# A helical minibinder against a Clostridium methyltransferase domain

Target, a methyltransferase domain-containing protein from Clostridium: MKEEYNPFLKTALKRTKLSLPMRLLKEKNLLQGTILDFGCGNGDDCRLLQKEGFNIFRYDKYNPVYKEDRLLQNHYDTLTCNYVFNVMDNLEEHYQLIEMLKKLSNNVYIAVRSDIKAKQNNWVFDEHSQGYWTSKGSFQRFYNNIVCDILFQSQGNIEYIHNGNDFKLFKLT

Starting design, a 73-residue minibinder: MELTKEEKEKIRENMETLASYAKYFARKGKKKIEEAKKSGPEGREEKIKEIEEIVRGLKVIVEKANEVAEKLK

Predicted complex (target, then binder):
Amino acid sequence: MKEEYNPFLKTALKRTKLSLPMRLLKEKNLLQGTILDFGCGNGDDCRLLQKEGFNIFRYDKYNPVYKEDRLLQNHYDTLTCNYVFNVMDNLEEHYQLIEMLKKLSNNVYIAVRSDIKAKQNNWVFDEHSQGYWTSKGSFQRFYNNIVCDILFQSQGNIEYIHNGNDFKLFKLT
Amino acid sequence: MELTKEEKEKIRENMETLASYAKYFARKGKKKIEEAKKSGPEGREEKIKEIEEIVRGLKVIVEKANEVAEKLK
């Protein structure tokens, strides 16, 4: 039996606070109308925002609880995709995901990790995936402004909401 | 005017990133061309789309290289 890499099998613990990207979007009043949180993981952000009255739905291809493909047949006023692209080792799927997200919403917000720790941890660079395999066998790609331009601006226009060395949050149109 | 040590290091890092992605897209392009040579008419539309993805990536690389060249004037 052939094992396939699934970046979401290493599930995070249940959270009691919004993720930083989602909190920033909320604080800036950018979470409007019907919202889809794509790549929701355990769904903590969606659960917390629903308690505040947001009309938000959650989807995750790799979490059976939230793999409701029917949600991908709708169009949403806002779409969030936080820390999904960082763990995608297949750049063809990376491109295809961007195209799908743009079909699902005219207001797409993406968060990616930017902090570069690969040199300090001796992780192995994979030029086929343009990222690093960690010692635990997971994949990570880190996005500085050039990588964002190459992998996102080729398919749209980037408008940064947060452009830090730790993470970037941007609208892709 | 002279570039600072920090500016030179950032330029070097950006050029290494551009070179790495240029090599990646060139390799993917060569692979897709070989696959297209084996495809029948039914498979050509998918291969054309894949080649178009590669071309778009290369265009961004060219644009960024030109932006760096302008900043060095």

The site centred on a helical stretch of the target, where hydrophobic I146, V147, I150 and L151 lay alongside D149, with loop residues N144 and S154 at either end. Around it were further helical residues (L91, E92 and Y95) and a region of strand and loop (F125, E127, H128 and Q130). The binder made most of its contacts through helix 1 and the rest through helix 2.

All structures and binding outcomes described here were computed, not measured. Each step was made on the best design up to that point, the working design, and compared with it.

## The aromatic face of helix 1

Step 1 was F25→W, at a binder phenylalanine that rested against the target's I150. For predicted binding, the change was very harmful. The variant could not be placed on the target with confidence, and the larger indole may simply have needed more room than there was beside I150.

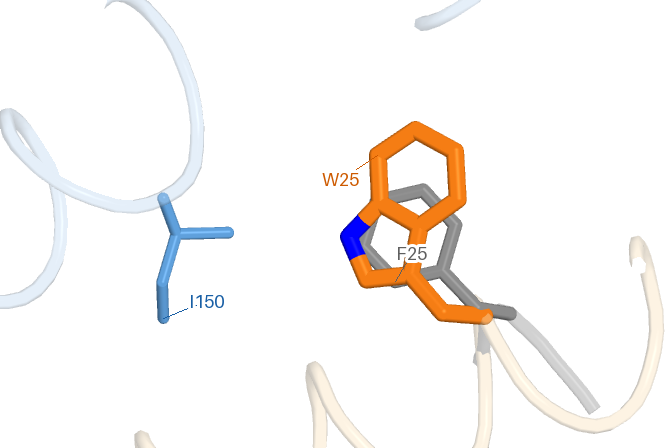
F25→W near target I150, with the old side chain in gray, the new one in orange and target residues in blue. Throughout, dashed lines are the polar contacts of just the one model drawn; the text goes by what most predictions agree on, which may be fewer bonds.

Step 2 combined N14→V/K28→H. Binder N14 had lain against target I146, and K28 had formed a salt bridge with target E92. Predicted binding worsened, and no reliable pose emerged. Histidine is usually uncharged and valine suits a helix only moderately, but I could not separate their effects.

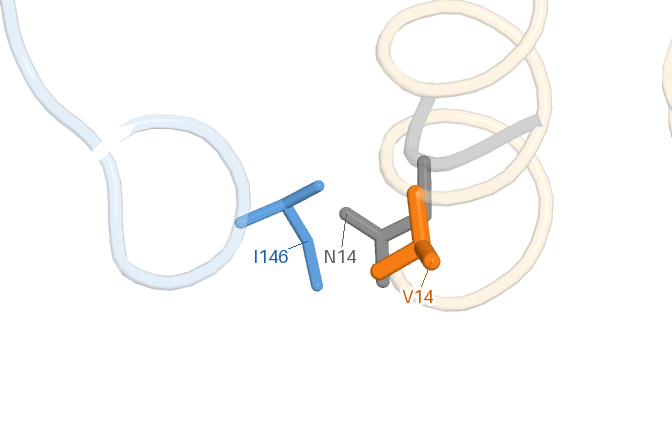
N14→V beside target I146.

Step 3, Y24→H, replaced a binder tyrosine that leaned on the target's L91. The variant was predicted to engage the target less strongly than the working design. Its placement was uncertain, leaving no contacts to explain the loss.

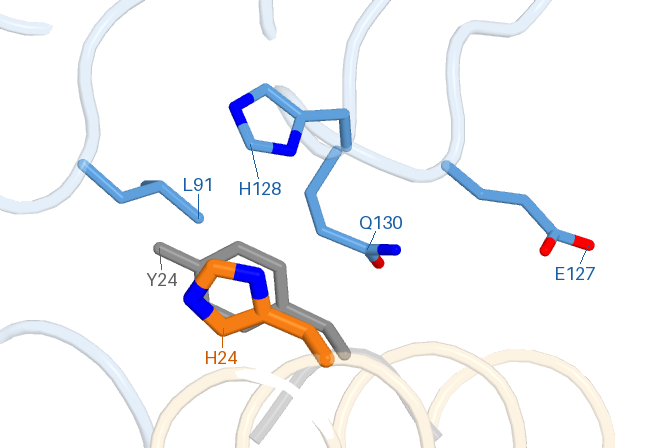
Y24→H among target L91, E127, H128 and Q130.

Step 4 was R27→W, at a binder arginine paired with the target's E127. Against the working design, the variant won on predicted affinity. The tryptophan lay against target H128, while binder T17 gained a hydrogen bond to target N144 and the backbone of binder S20 gained one to target Q130. A broad ring against histidine was plausibly worth more than a salt bridge competing with water. R27→W was carried forward.

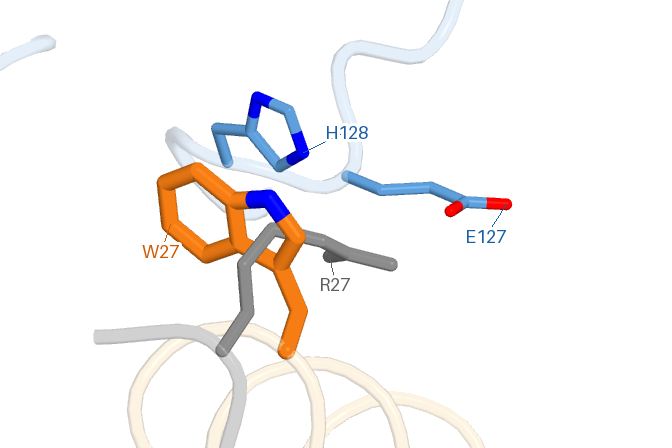
R27→W with target E127 and H128.

## Helix 1 between N144 and E127

Step 5 made T17→N/S20→T. Binder T17 had hydrogen-bonded to target N144 and touched I146, while S20 had bonded to target Q130. With both changes, the binder was expected to bind worse. The hydrogen bonds survived, N17 now met target V147, and T20 reached target F125. Binder N14 also bonded to N144, but L18 came away from I146. That lost hydrophobic contact might have mattered, though the contacts did not clearly explain the result.

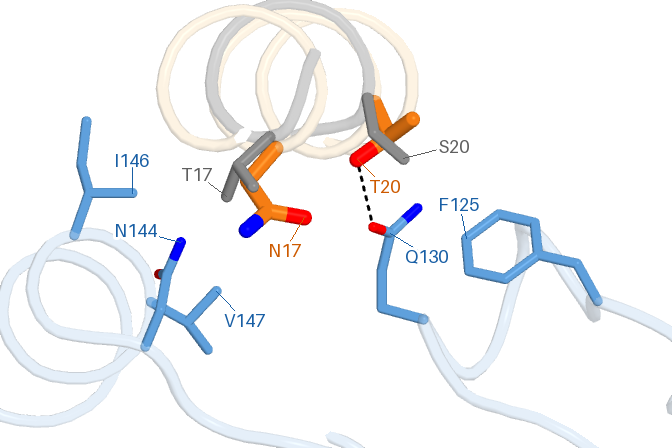
T17→N/S20→T with target F125, Q130, N144, I146 and V147.

Step 6 tried Y24→I, with the binder's tyrosine now touching target L91, H128 and Q130. The change was computed to reduce affinity. Isoleucine sat against target E127 and H128, leaving L91 and Q130. Binder N14 bonded to N144, but the T17–N144 bond and the S20 backbone bond to Q130 disappeared. I suspect that a purely nonpolar side chain was a poor partner for this polar loop.

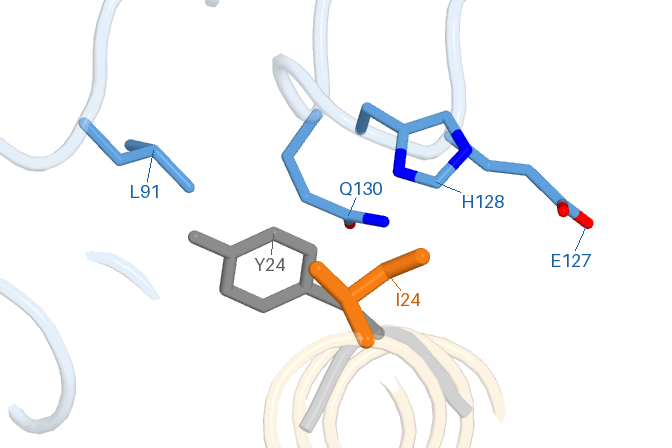
Y24→I among target L91, E127, H128 and Q130.

Step 7 paired T17→V/W27→N, removing the binder's hydroxyl at target N144 and its ring at target H128. For predicted binding, the pair was harmful. The binder shifted, V17 only grazed target N144, I146 and V147, and N27 found no lasting partner, although binder N14 again bonded to N144. Losing the ring was a likely contributor, given step 4, but valine could have shared the cost.

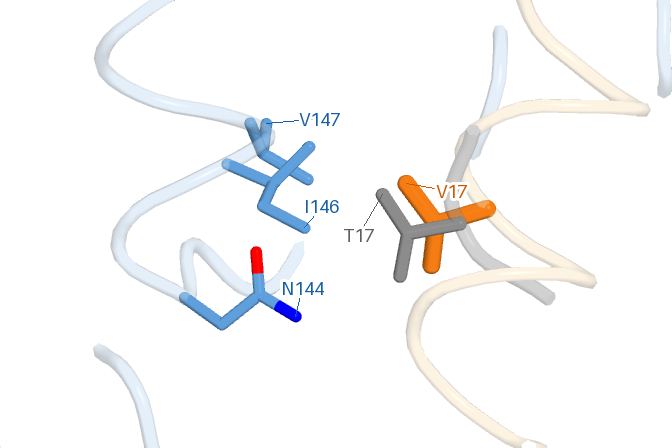
T17→V near target N144, I146 and V147.

Step 8 made T17→I/G29→A. Binder T17 had contacted target N144 and I146, whereas G29 had no persistent partner on the target. Predicted binding improved. I17 settled against target V147 and binder N14 took over the bond to N144, while on helix 2, E53 gained contact with target Y95 and V60 with target D149.

Isoleucine may have supplied hydrophobic reach that valine and asparagine lacked. A29 still made no regular contact, but alanine generally stabilises a helix relative to glycine. Neither change was tested alone, and both joined the working design.

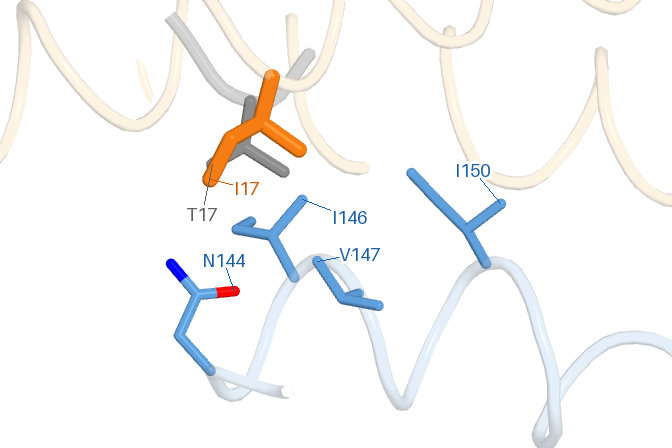
T17→I with target N144, I146, V147 and I150.

Step 9, Y24→S/F25→M, replaced the binder ring lying on target L91, H128 and Q130 and the one lying on I150. The variant was predicted to hold the target less strongly than the working design. S24 hydrogen-bonded to the backbone of target E127 and touched Q130, but M25 merely brushed Y95 and I150. Binder E53 also left Y95, and V60 left I150. Thinner packing around I150 seemed the likelier cause, although the serine's effect was not isolated.

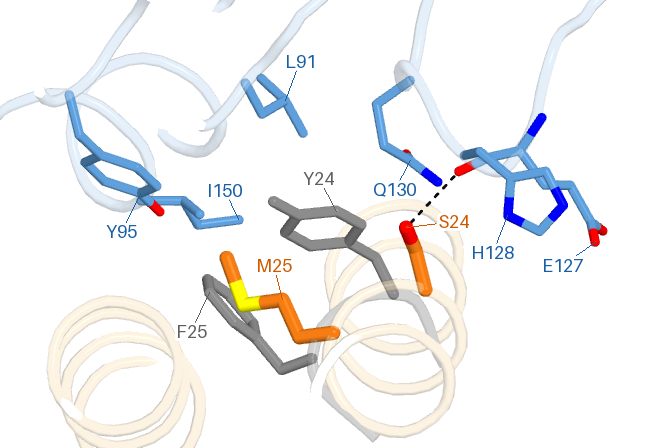
Y24→S/F25→M with target L91, Y95, E127, H128, Q130 and I150.

## Both helices around I146 and I150

Step 10 was V60→Y, at a helix 2 valine touching target D149, I150 and S154. On predicted affinity, the variant roughly tied with the working design. Tyrosine stayed against D149 and I150 and added a hydrogen bond to D149. However, binder I61 lost I150, and K64 lost both its packing and its salt bridge with D149. The larger residue apparently gained its contacts at its neighbours' expense, and V60 was retained.

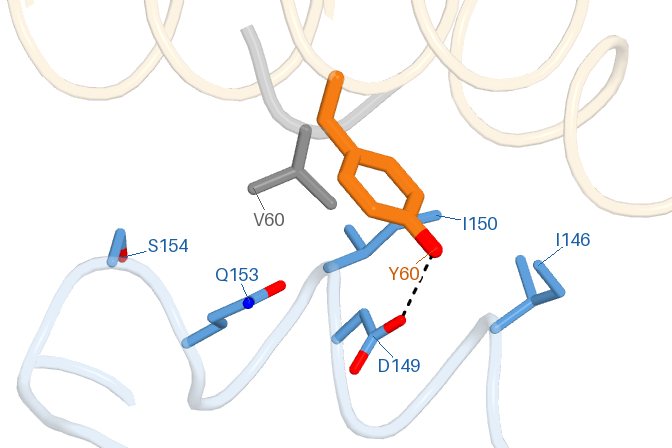
V60→Y with target I146, D149, I150, Q153 and S154.

Step 11 combined Y21→H/K23→E. Binder Y21 had nestled among target Q130, V147, I150 and L151, and K23 had formed a salt bridge with target E127. With these changes, the binder was expected to bind far worse, and no dependable pose was found. A smaller, more polar ring would cover the hydrophobic patch less well, and glutamate would repel E127. Either or both could have been responsible.

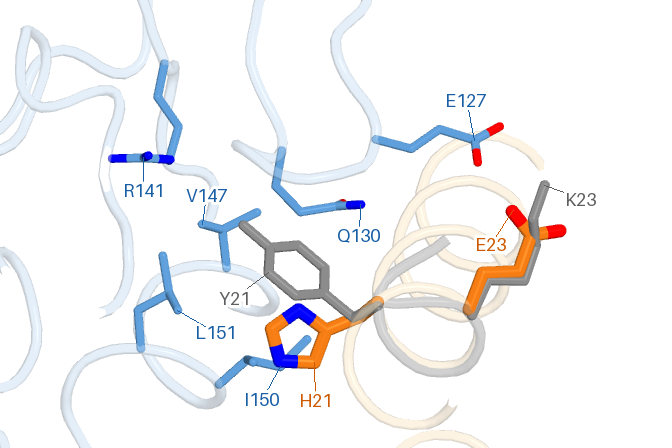
Y21→H/K23→E, laid onto the earlier design's pose, with target E127, Q130, R141, V147, I150 and L151.

Step 12, L18→A, trimmed a binder leucine that rested on target I146. For predicted binding, the change was essentially inconsequential. Alanine only skimmed I146 and I150, and binder E53 lost Y95, but binder I17 picked up contact with I146. That neighbour probably compensated, so L18 may have been less dispensable before I17 arrived. The working design kept its leucine.

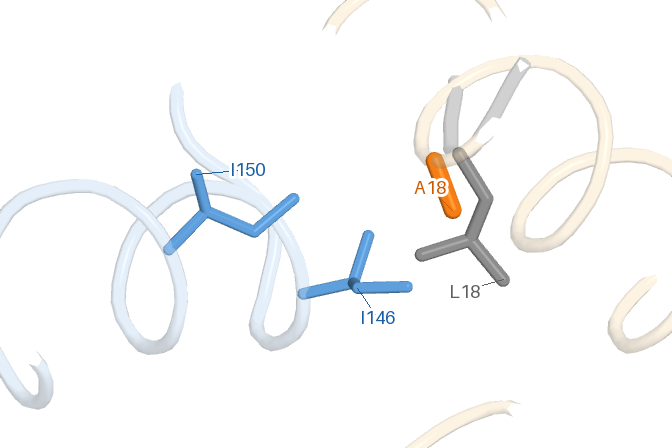
L18→A near target I146 and I150.

Step 13 made N14→S/F25→I. Binder N14 had bonded to target N144 and touched I146, and F25 had covered I150. Predicted binding worsened sharply, with no trustworthy placement of the binder. Serine might have been too short to reach N144, and isoleucine the wrong shape for I150. The effects were confounded, but larger, flexible and branched replacements for F25 had now all appeared in variants with weaker predicted binding.

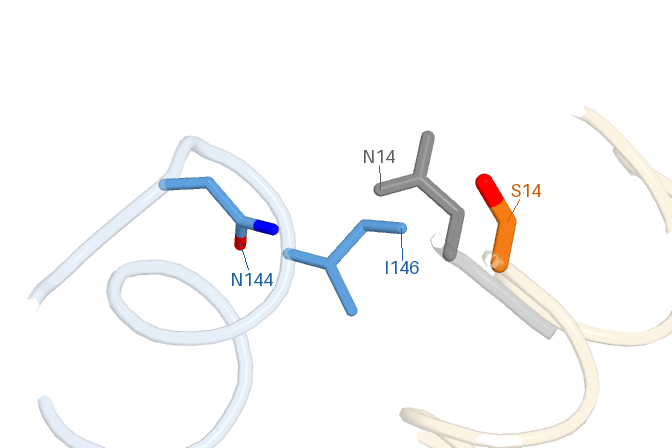
N14→S with target N144 and I146.

## The polar rim of the site

Step 14 was R56→M. The binder's arginine had hydrogen-bonded to target Y95 and to the backbone of S154, against which it also lay. The variant was predicted to engage the target about as strongly as the working design. Methionine made neither bond and scarcely reached S154, suggesting that those bonds added little beyond what water could offer. R56 stayed.

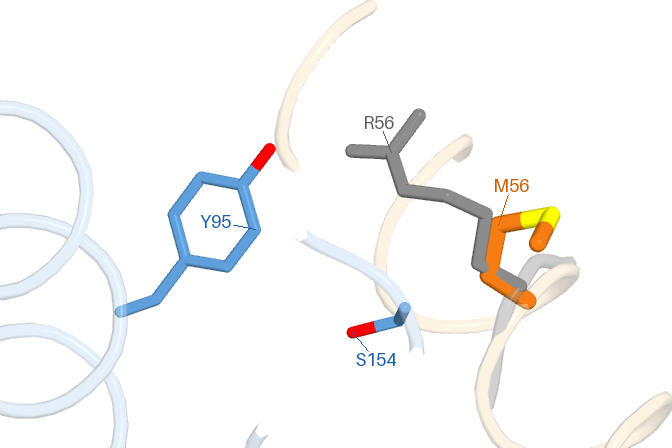
R56→M with target Y95 and S154.

Step 15 combined E53→R/K64→I. Binder E53 had touched target Y95 while sitting near the similarly charged E92, and K64 had lain against target I146 and D149, forming a salt bridge with the latter. The variant lost on predicted affinity. R53 kept Y95 and paired with E92, while I64 kept only I146. Leaving D149 without its lysine may have outweighed the new pairing. Still, that bridge had vanished in step 10 with little net cost when tyrosine bonded to D149, and I could not rule out a penalty from R53.

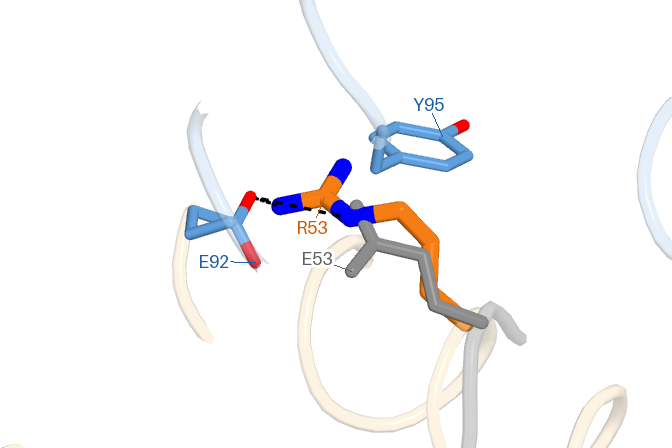
E53→R with target E92 and Y95.

Step 16 was Y24→T, again at the binder tyrosine touching target L91, H128 and Q130. With this change, the binder was expected to bind better. Threonine gave up L91 but stayed against H128 and Q130, and it hydrogen-bonded to both Q130 and the backbone of E127. Binder K23 also drew against E127, while V60 lost I150.

Threonine probably offered the right mix of compact bulk and a well-placed hydroxyl. Isoleucine had no hydroxyl, histidine's polar atoms sat on a larger ring, and serine, tested only alongside M25, had missed the H128 contact and the Q130 bond. Y24→T was kept.

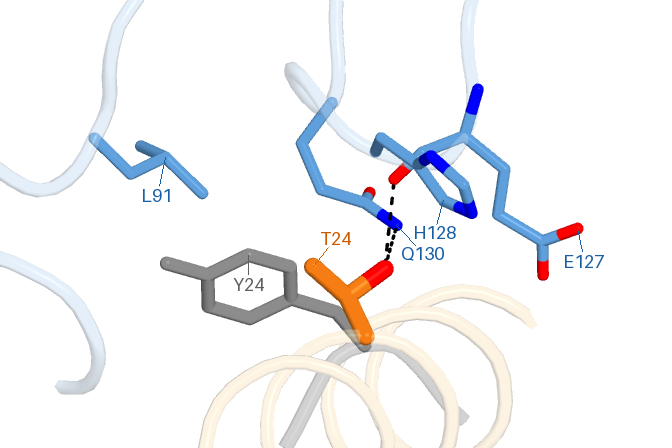
Y24→T among target L91, E127, H128 and Q130.

## What this target wants from a binder

The best design overall carried T17→I/Y24→T/R27→W/G29→A. It was predicted to bind far better than the starting design, with a confidently modelled interface.

Final design: MELTKEEKEKIRENMEILASYAKTFAWKAKKKIEEAKKSGPEGREEKIKEIEEIVRGLKVIVEKANEVAEKLK

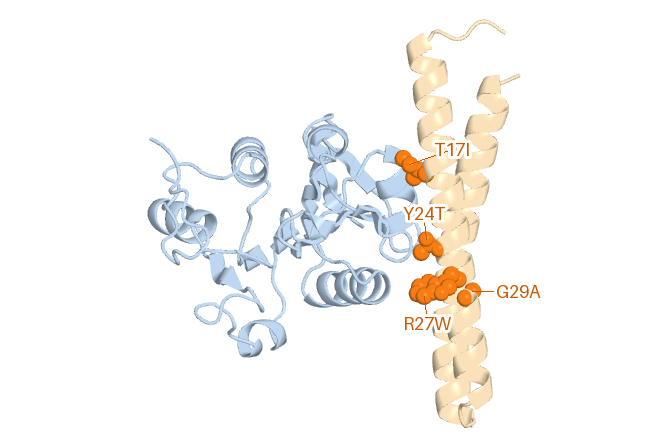
The whole final complex, with the target in pale blue, the binder in pale orange and side chains differing from the start as orange spheres.

The predictions favoured keeping binder Y21 over target V147, I150 and L151, with F25 and I61 beside I150. They argued most directly against enlarging F25 to tryptophan, while the other replacements of F25 and Y21 came only in pairs. Isoleucine at binder position 17 and alanine at 29 were favoured together.

At the target's E127, H128 and Q130, the predictions favoured tryptophan at binder position 27 and threonine at 24, with S20 bonding to Q130. Histidine and isoleucine at 24 were both disfavoured. Evidence for keeping binder N14 at N144, K23 at E127 and K64 at D149 was weaker, since each was replaced only alongside another change.

Binder positions 18, 56 and 60 each tolerated the substitution tried, without predicted gain. Across the site, an added hydrogen bond or salt bridge was no guarantee of improvement, and the predictions tended to favour side chains that fitted their own patch while leaving most neighbouring contacts intact.